# Substitutions in a minibinder for the CHD9 chromodomain

Target, the chromodomain of human chromodomain-helicase-DNA-binding protein 9 (CHD9): VEVDRVLEVSFCEDKDTGEPVIYYLVKWCSLPYEDSTWELKEDVDLAKIEEFEQLQASRPDTRRLDR

Starting binder, 92 residues: SAEERLERELREMVEEGLRRMYSEEDVYIFYNRLKLAAHQIPDELVPEARAILERVLREAYEKVPENLKPLFRELAERFLRYFDREFARYLQ

Folding the sequences together gives this model.
């Protein structure tokens, strides 16, 4: 099953090491939104991450980074 | 206290989700953030977290846009059932 797009990002800490960990919420092609999953940054296609980041930048209002 | 800090963090996450809640997609994103946050709760605070989450989500419902309230309620209830199943060993 292929990645449709990235919906969101979360910055976490690895419980064992305390190191920062980045997760992306992935919407999968042909699956409903309720089947979306958090995937580690290294497991997500960079192109999909870049698309997500571009969309966030073009909508400056209130998405994830609103004050 | 640790419980007061936990409650403050959970409330802030929920309030941020509400500020960004414009479409059904946003409600699904919010639901998935709840699941992620739950796995980051210290084991010893799980019972307290359950009570906090139920209270915070009930309060949040009143602030949800009217057209999204049915989906929000469904997913909040689904989340609490998920929580109870996932963390059953820490709950009575």
């Amino acid at each position: 099953v292929e990645v449709d797009r990235v919906l969101e990002v979360s910055f976490c800490e690895d419980k064992d090491t305390g190191e920062p960990v980045i997760y992306y919420l992935v919407k999968w092609c042909s699956l409903p939104y309720e089947d979306s999953t958090w995937e580690l940054k290294e497991d997500v296609d960079l192109a999909k991450i870049e698309e997500f980041e571009q969309l966030q930048a073009s909508r400056p209002d209130t998405r994830r980074l609103d004050r | 206290s640790a419980e007061e800090r936990l409650e403050r963090e959970l409330r802030e996450m929920v309030e941020e989700g509400l500020r960004r809640m414009y479409s059904e997609e946003d409600v699904y994103i919010f639901y998935n953030r709840l699941k992620l946050a739950a796995h980051q709760i210290p084991d010893e605070l799980v019972p307290e977290a359950r009570a906090i989450l139920e209270r915070v989500l009930r309060e949040a419902y009143e602030k949800v846009p009217e057209n999204l309230k049915p989906l929000f309620r469904e997913l909040a209830e689904r989340f609490l059932r998920y929580f109870d199943r996932e963390f059953a060993r820490y709950l009575q």

The site centres on the target's strands, where Leu7, Cys12, Leu25 and Trp38 offer nonpolar surface alongside charged Arg5 and Glu8. Target loops add Lys15, Tyr33, Glu34 and the stretch from Arg63 to Leu65. The starting binder meets this surface mainly through helix 2.

All structures here are computed, and every effect on binding is a prediction rather than a measurement. Each mutant is made from the running best and compared with it.

## Arg20 to Lys, Glu25 to Asp

Changing binder Arg20 to Lys and Glu25 to Asp gives much lower predicted affinity. Arg20, in helix 1, originally forms a salt bridge with target Glu8, while Glu25, in helix 2, pairs with target Arg5 and hydrogen-bonds to target Tyr33. The mutant cannot be placed reliably. Both charges are conserved, so side-chain reach or shape may matter.

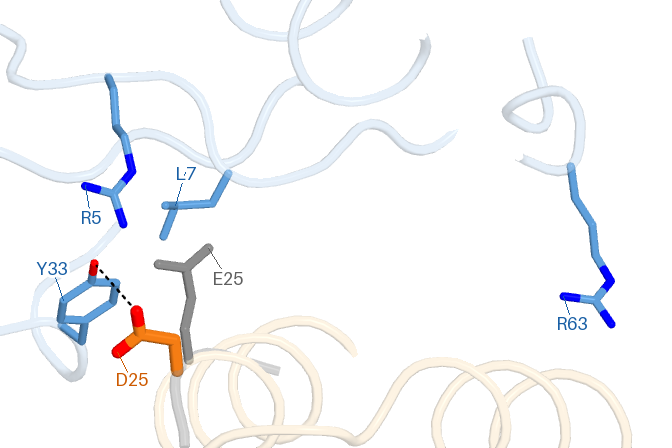
Binder Glu25 to Asp, with the old side chain gray, the new one orange, and target Arg5, Leu7, Tyr33 and Arg63 blue. Only one of the repeated predictions is pictured each time, with dashes for its possible hydrogen bonds; the text counts only contacts that most of the models share.

## Tyr28 to Val

Binder Tyr28 to Val, in helix 2, is expected to reduce affinity. The tyrosine lies against target Tyr33 and Glu34, whereas valine reaches only Tyr33. Binder Ile29 and Leu36 also lose some packing, which suggests that the large ring helps seat the helix.

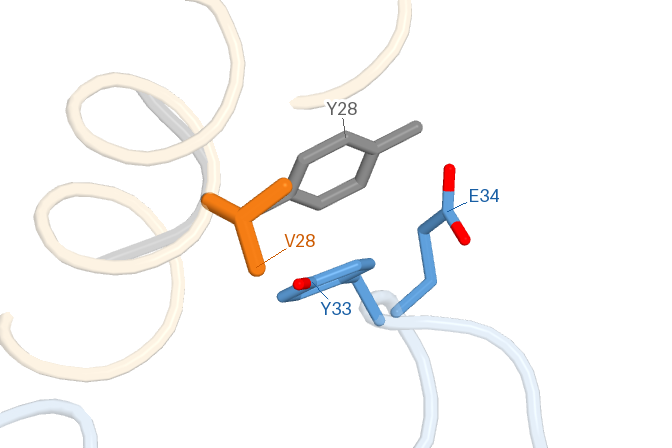
Binder Tyr28 to Val beside target Tyr33 and Glu34.

## Tyr22 to Lys, Arg33 to Lys, Leu36 to Pro

With Tyr22 to Lys, Arg33 to Lys and Leu36 to Pro, the binder is far less likely to bind, by the model. Its loop residue Tyr22 has no steady partner, but in helix 2 Arg33 engages target Glu8, Val9, Ser10 and Trp38, and Leu36 covers target Cys12 and Trp38. No dependable binding mode emerges. Proline may disrupt the helix, though its effect is not isolated.

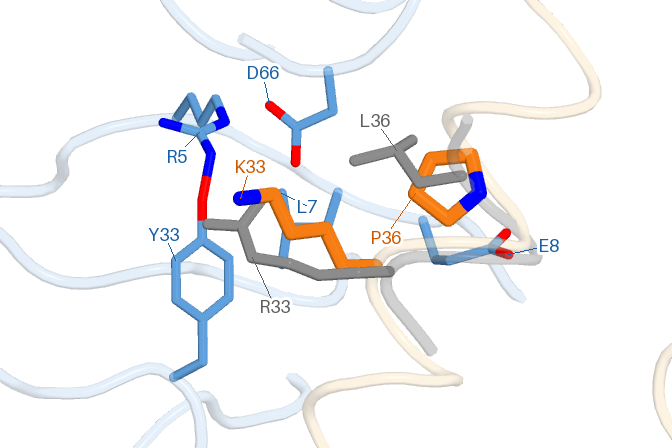
Binder Arg33 to Lys and Leu36 to Pro, with the old binder overlaid on the new pose near target Arg5, Leu7, Glu8 and Tyr33.

## Ala76 to Val

Predicted affinity is lower for binder Ala76 to Val. Neither side chain at this helix 4 position steadily touches the target. Binder Asn32 and Arg33 stop packing against target Trp38 while contacts appear at target Leu65 and Arg67, so the effect is presumably indirect.

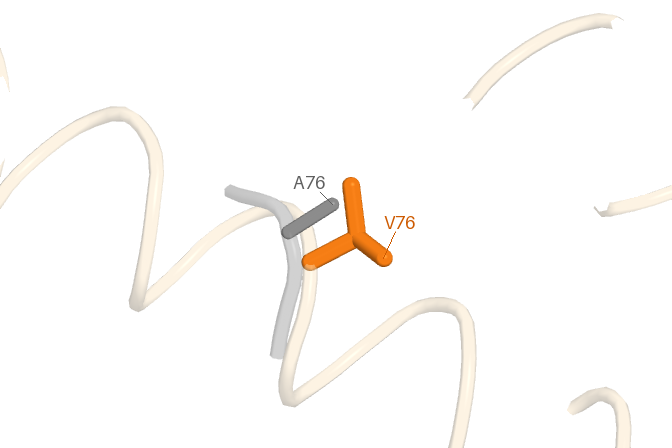
Binder Ala76 to Val, with no target residue close enough to draw.

## Arg20 to Trp

Binder Arg20 to Trp probably lowers predicted affinity. Tryptophan rests against target Thr62 and Arg63 and removes a positive charge near the latter, but it gives up the salt bridge to target Glu8. That pairing may be worth more than the new packing.

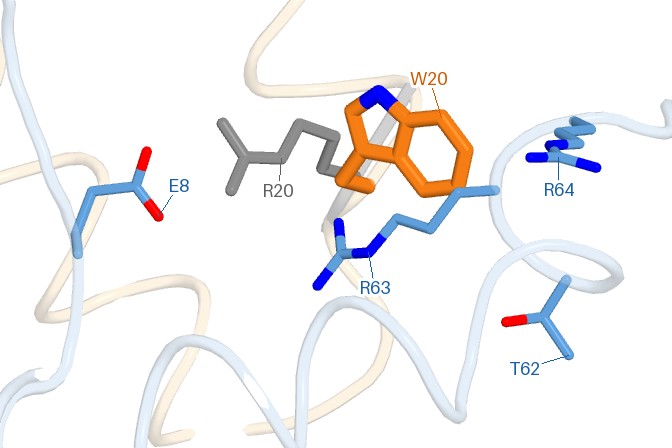
Binder Arg20 to Trp among target Glu8, Thr62, Arg63 and Arg64.

## Glu25 to Tyr

Binder Glu25 to Tyr is expected to enhance affinity, and this mutant replaces the starting design as the running best. The salt bridge to target Arg5 and hydrogen bond to target Tyr33 disappear. The ring still packs against Tyr33 and now also meets target Arg63, Arg64 and Leu65. A broad aromatic side chain plausibly helps by spanning both target loops, where even the arginines offer flat and aliphatic surfaces.

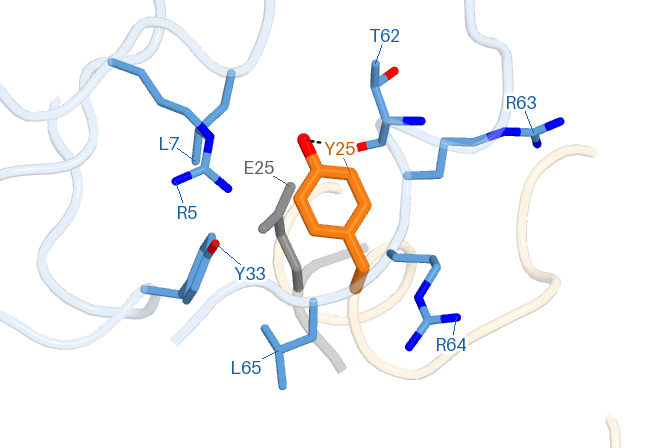
Binder Glu25 to Tyr with target Arg5, Tyr33, Arg63, Arg64 and Leu65.

## Tyr25 to Asp, Arg33 to Leu, Leu36 to Ile

Combining binder Tyr25 to Asp, Arg33 to Leu and Leu36 to Ile sharply lowers predicted affinity. The changes remove the ring between the target loops and the charge facing target Glu8, and reshape the side chain on target Cys12, Tyr23 and Trp38. The resulting placement is too uncertain to show which matters most.

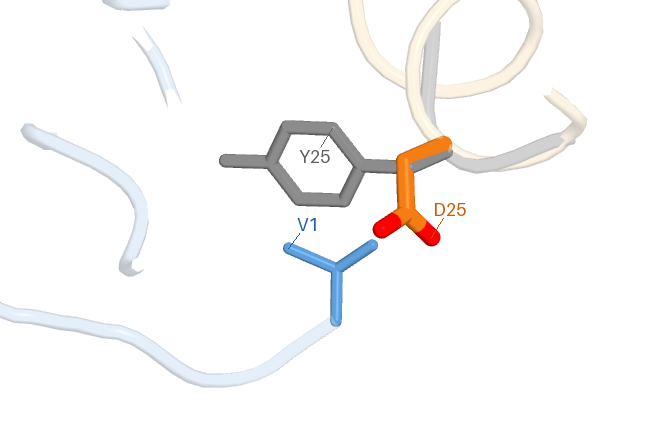
Binder Tyr25 to Asp near target Val1, with the old binder overlaid on the new pose.

## Ile29 to Val, Leu36 to Ile

By the model, a binder carrying Ile29 to Val and Leu36 to Ile is far less likely to bind. In the running best, these helix 2 residues cover target Leu7 and Glu8, and target Cys12, Tyr23 and Trp38, respectively. The mutant has no well-defined position. Both replacements are hydrophobic, which suggests that the strands are sensitive to size or branching.

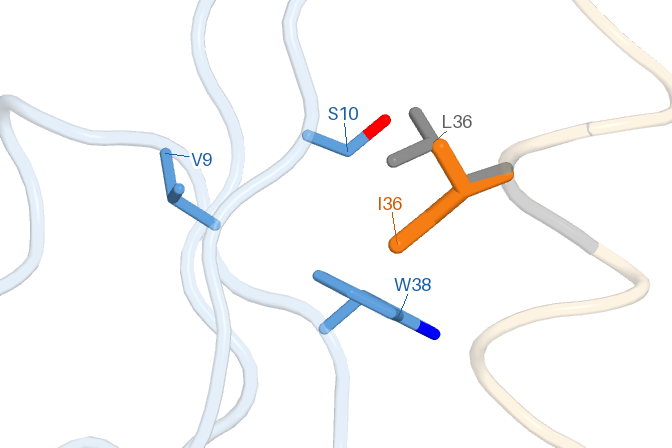
Binder Leu36 to Ile near target Val9, Ser10 and Trp38, with the old binder overlaid on the new pose.

## Tyr25 to Glu, Arg78 to His

Binder Tyr25 to Glu with Arg78 to His is expected to reduce affinity. Glutamate recovers the salt bridge to target Arg5 but loses the packing on target Arg63 through Leu65. In helix 4, histidine loses arginine's salt bridge to target Glu34. Undoing the earlier tyrosine gain likely contributes, while the histidine's share is unknown.

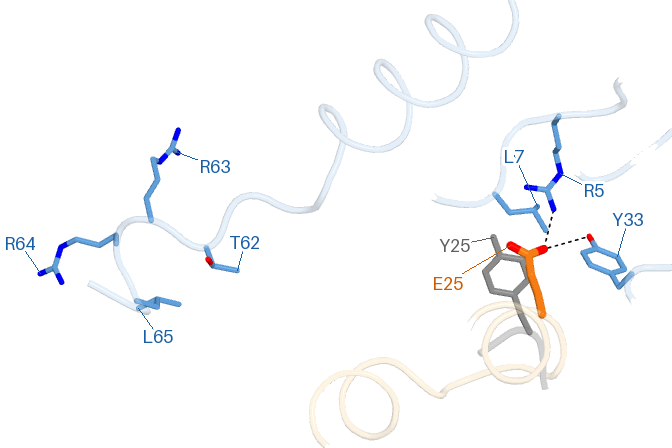
Binder Tyr25 to Glu with target Arg5, Tyr33, Arg63, Arg64 and Leu65.

## Ser23 to Asn

Predicted affinity is much lower after binder Ser23 to Asn. The serine, in the loop before helix 2, hydrogen-bonds to the backbone of target Arg63. Asparagine might disturb this local geometry, but without a trustworthy model of the mutant complex the size of the drop is unexplained.

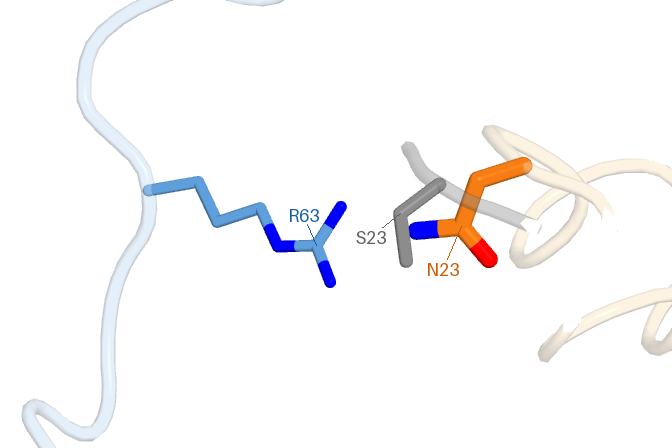
Binder Ser23 to Asn beside target Arg63.

## Tyr22 to Glu, Pro47 to Lys, Ala76 to Val

Together, binder Tyr22 to Glu, Pro47 to Lys and Ala76 to Val give higher predicted affinity, and all three enter the running best. Position 22 exchanges packing against target Arg63 for a salt bridge with it. Binder positions 47, in helix 3, and 76 have no steady target contact before or after. Charge pairing is a plausible but unisolated cause, and Val76 is carried along despite being unfavorable alone.

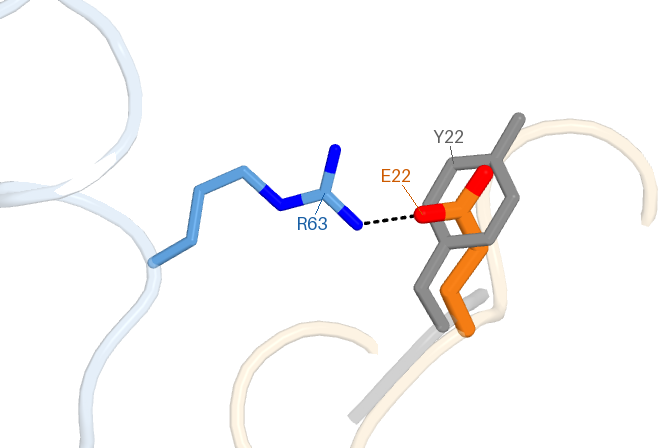
Binder Tyr22 to Glu beside target Arg63.

## Asn32 to His, Arg78 to Asn

Binder Asn32 to His plus Arg78 to Asn makes binding more likely, by the model, and both are carried forward. In helix 2, His32 keeps asparagine's packing on target Leu25 and the backbone-mediated hydrogen bonds with target Tyr33 and Trp38. It adds packing against target Ser36 and Trp38 and a hydrogen bond to the target's Glu34 backbone. Binder Asn78 hydrogen-bonds to Glu34 in place of the salt bridge. A ring that both packs and hydrogen-bonds seems suited to this mixed surface, although either substitution could contribute.

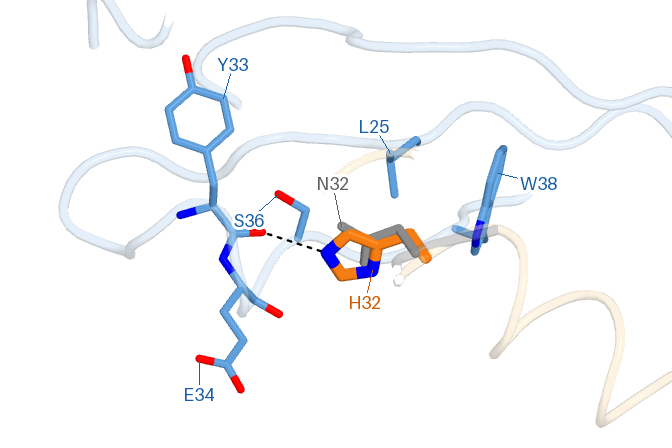
Binder Asn32 to His among target Leu25, Tyr33, Glu34, Ser36 and Trp38.

## Glu24 to Met

Binder Glu24 to Met is expected to reduce affinity. Neither residue, early in helix 2, holds a steady target contact. However, binder Tyr25, Ile29 and Leu36 lose their packing on target Arg64, Leu7 and Cys12, respectively. Gains at target Arg63 and Arg67 apparently do not compensate.

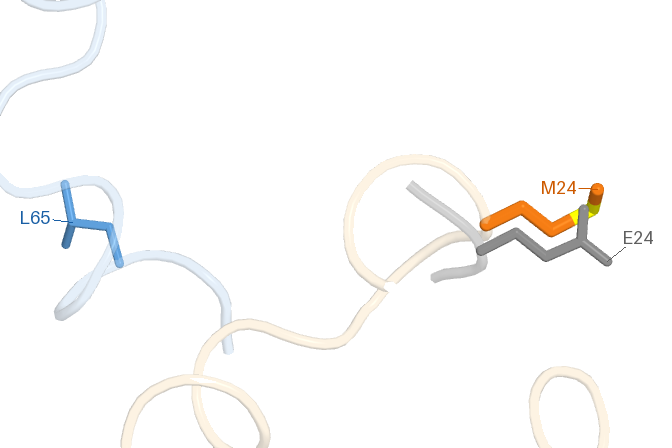
Binder Glu24 to Met near target Leu65.

## Tyr25 to Glu, Leu34 to Ala, Leu36 to Ile

Predicted affinity is about the same with binder Tyr25 to Glu, Leu34 to Ala and Leu36 to Ile, so the running best stays. Binder Glu25 pairs with target Arg5 again, and position 34 has no steady target contact either way. Binder Ile36 retains target Cys12, Tyr23 and Trp38 and adds Ser10. Isoleucine can therefore fit here, hinting that Ile29 to Val mattered in the earlier pair, though the backgrounds differ.

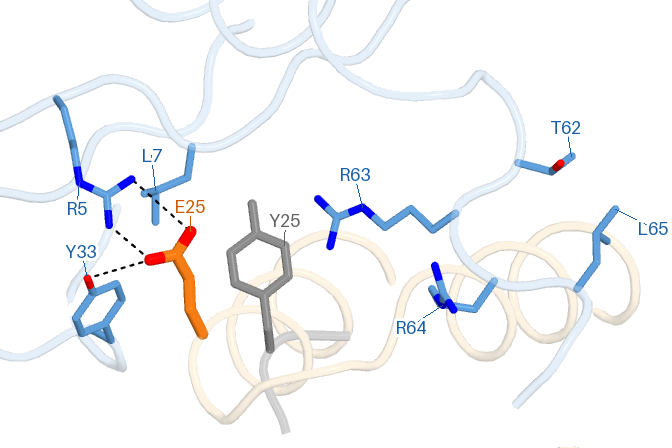
Binder Tyr25 to Glu near target Arg5, Leu7, Tyr33 and Arg64.

## Lys63 to Glu

Binder Lys63 to Glu leaves predicted affinity essentially unchanged and is not kept. This helix 3 position has no steady target contact with either charge, which probably explains its tolerance.

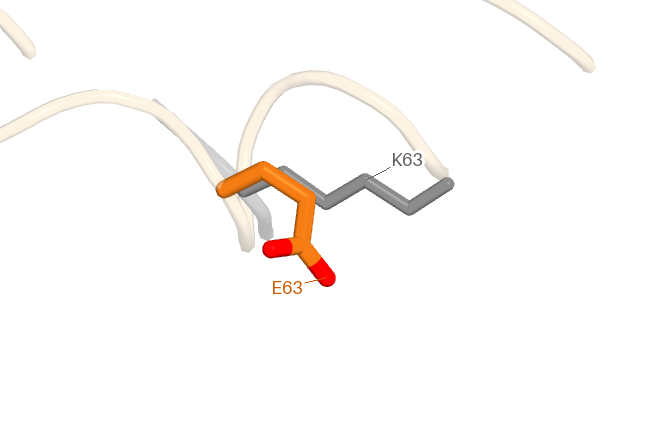
Binder Lys63 to Glu, with no target residue near enough to show.

## Glu24 to Tyr, Ile29 to Lys, Arg33 to Val

Binder Glu24 to Tyr, Ile29 to Lys and Arg33 to Val together are expected to reduce affinity greatly. Position 24 has no steady contact to lose, but lysine puts a charge where isoleucine meets target Leu7, and valine cannot pair with target Glu8. Either could explain why no convincing complex forms in the model.

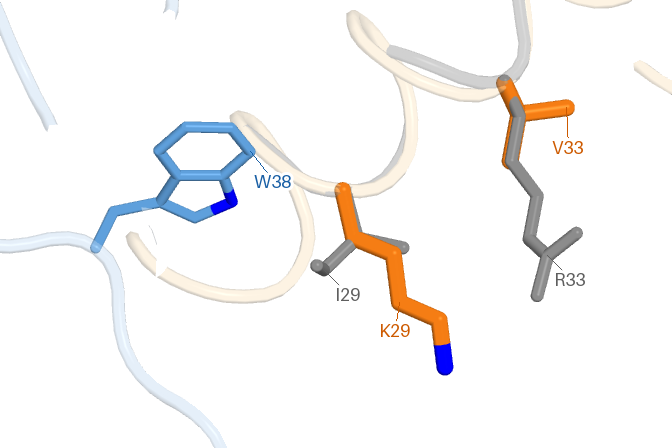
Binder Arg33 to Val and Ile29 to Lys near target Trp38, with the old binder overlaid on the new pose.

## Ser23 to Trp

With Ser23 to Trp, the binder is about as likely to bind, by the model, and serine is retained. In the current running best, that serine no longer has a steady target contact. Tryptophan leans on target Arg63 and Arg64 without a net gain, so bulk is tolerated here in this background.

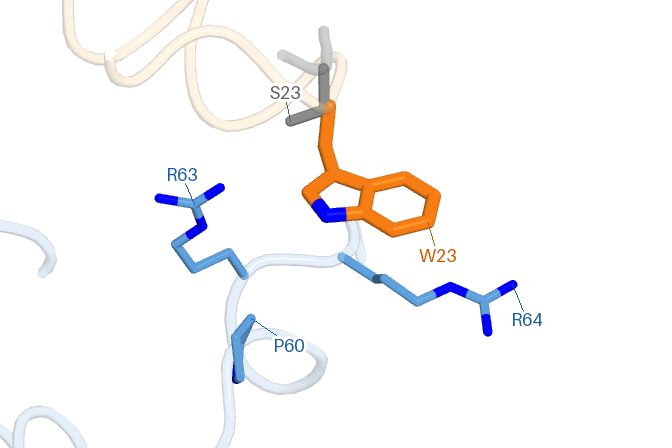
Binder Ser23 to Trp beside target Pro60, Arg63 and Arg64.

## Tyr28 to Val, in a new background

Binder Tyr28 to Val again gives lower predicted affinity. This time valine keeps contact with both target Tyr33 and Glu34, but binder Tyr25 loses target Leu7 and Arg64, and binder Tyr31 loses target Glu34. In both backgrounds, the ring appears to support its neighbours' contacts.

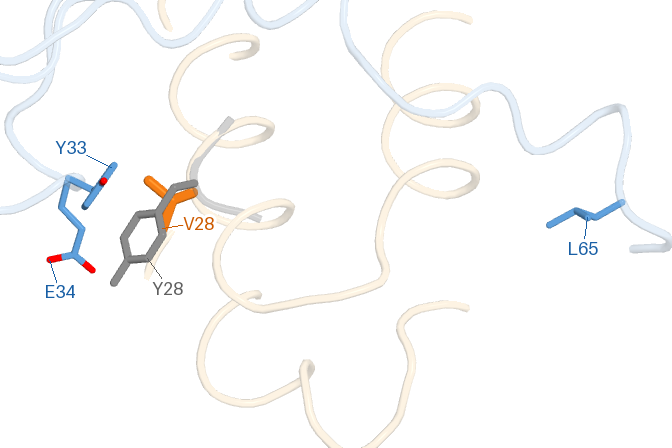
Binder Tyr28 to Val with target Tyr33, Glu34 and Leu65.

## Arg33 to Tyr, Pro42 to Glu

Little change in affinity is expected from binder Arg33 to Tyr with Pro42 to Glu, and neither is kept. The tyrosine replaces the salt bridge to target Glu8 with a hydrogen bond and packs against target Glu8 and Trp38. Binder loop position 42 only grazes target Lys15 in either form. A large hydrogen-bond donor can apparently stand in for arginine.

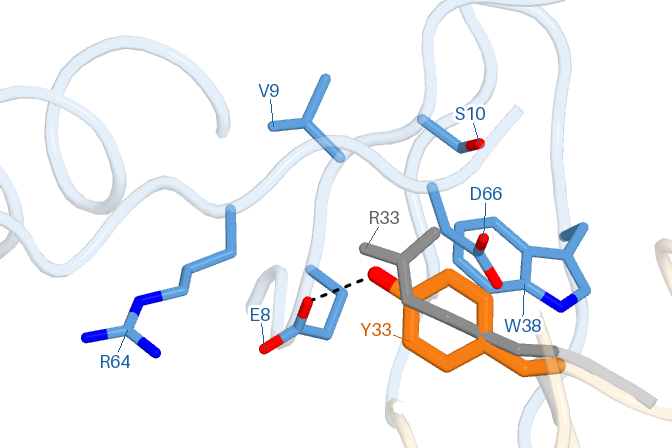
Binder Arg33 to Tyr near target Glu8, Val9, Ser10 and Trp38.

## The resulting design

The overall best carries Tyr22 to Glu, Glu25 to Tyr, Asn32 to His, Pro47 to Lys, Ala76 to Val and Arg78 to Asn. Its predicted affinity is much higher than the starting binder's, and its interface is modelled with confidence.

Final binder: SAEERLERELREMVEEGLRRMESEYDVYIFYHRLKLAAHQIPDELVKEARAILERVLREAYEKVPENLKPLFRELVENFLRYFDREFARYLQ

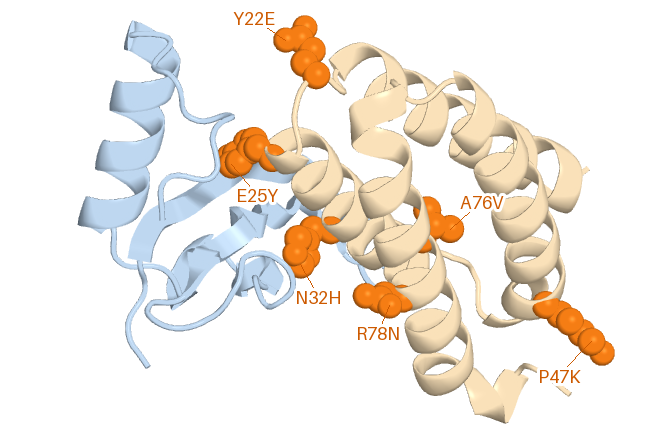
The whole final complex, with the target pale blue, the binder pale orange and the side chains that differ from the start as orange spheres.

## What this target wants from a binder

The predictions favor an interface carried by binder helix 2. Toward the target's loops, they favor tyrosines at binder positions 25 and 28, both against target Tyr33. Tyr25 is the only gain isolated by a single substitution, although glutamate there breaks even in one combination. Toward the strands, they favor isoleucine at binder position 29 on target Leu7, and leucine or isoleucine at 36 on target Cys12, Tyr23 and Trp38.

In between, the predictions favor side chains that both pack and hydrogen-bond: histidine at binder position 32, and arginine or tyrosine at 33 to reach target Glu8 and Trp38. At the edges, binder Glu22 facing target Arg63 and binder Asn78 facing target Glu34 belong, like His32, to favorable combinations.

The predictions disfavor valine at binder position 28, and combinations that shrink or charge position 29, put an aliphatic residue at 33, or introduce Asp25 or Pro36. Peripheral binder positions also need care, since Asn23, Met24 and Val76 each lower predicted affinity when introduced alone.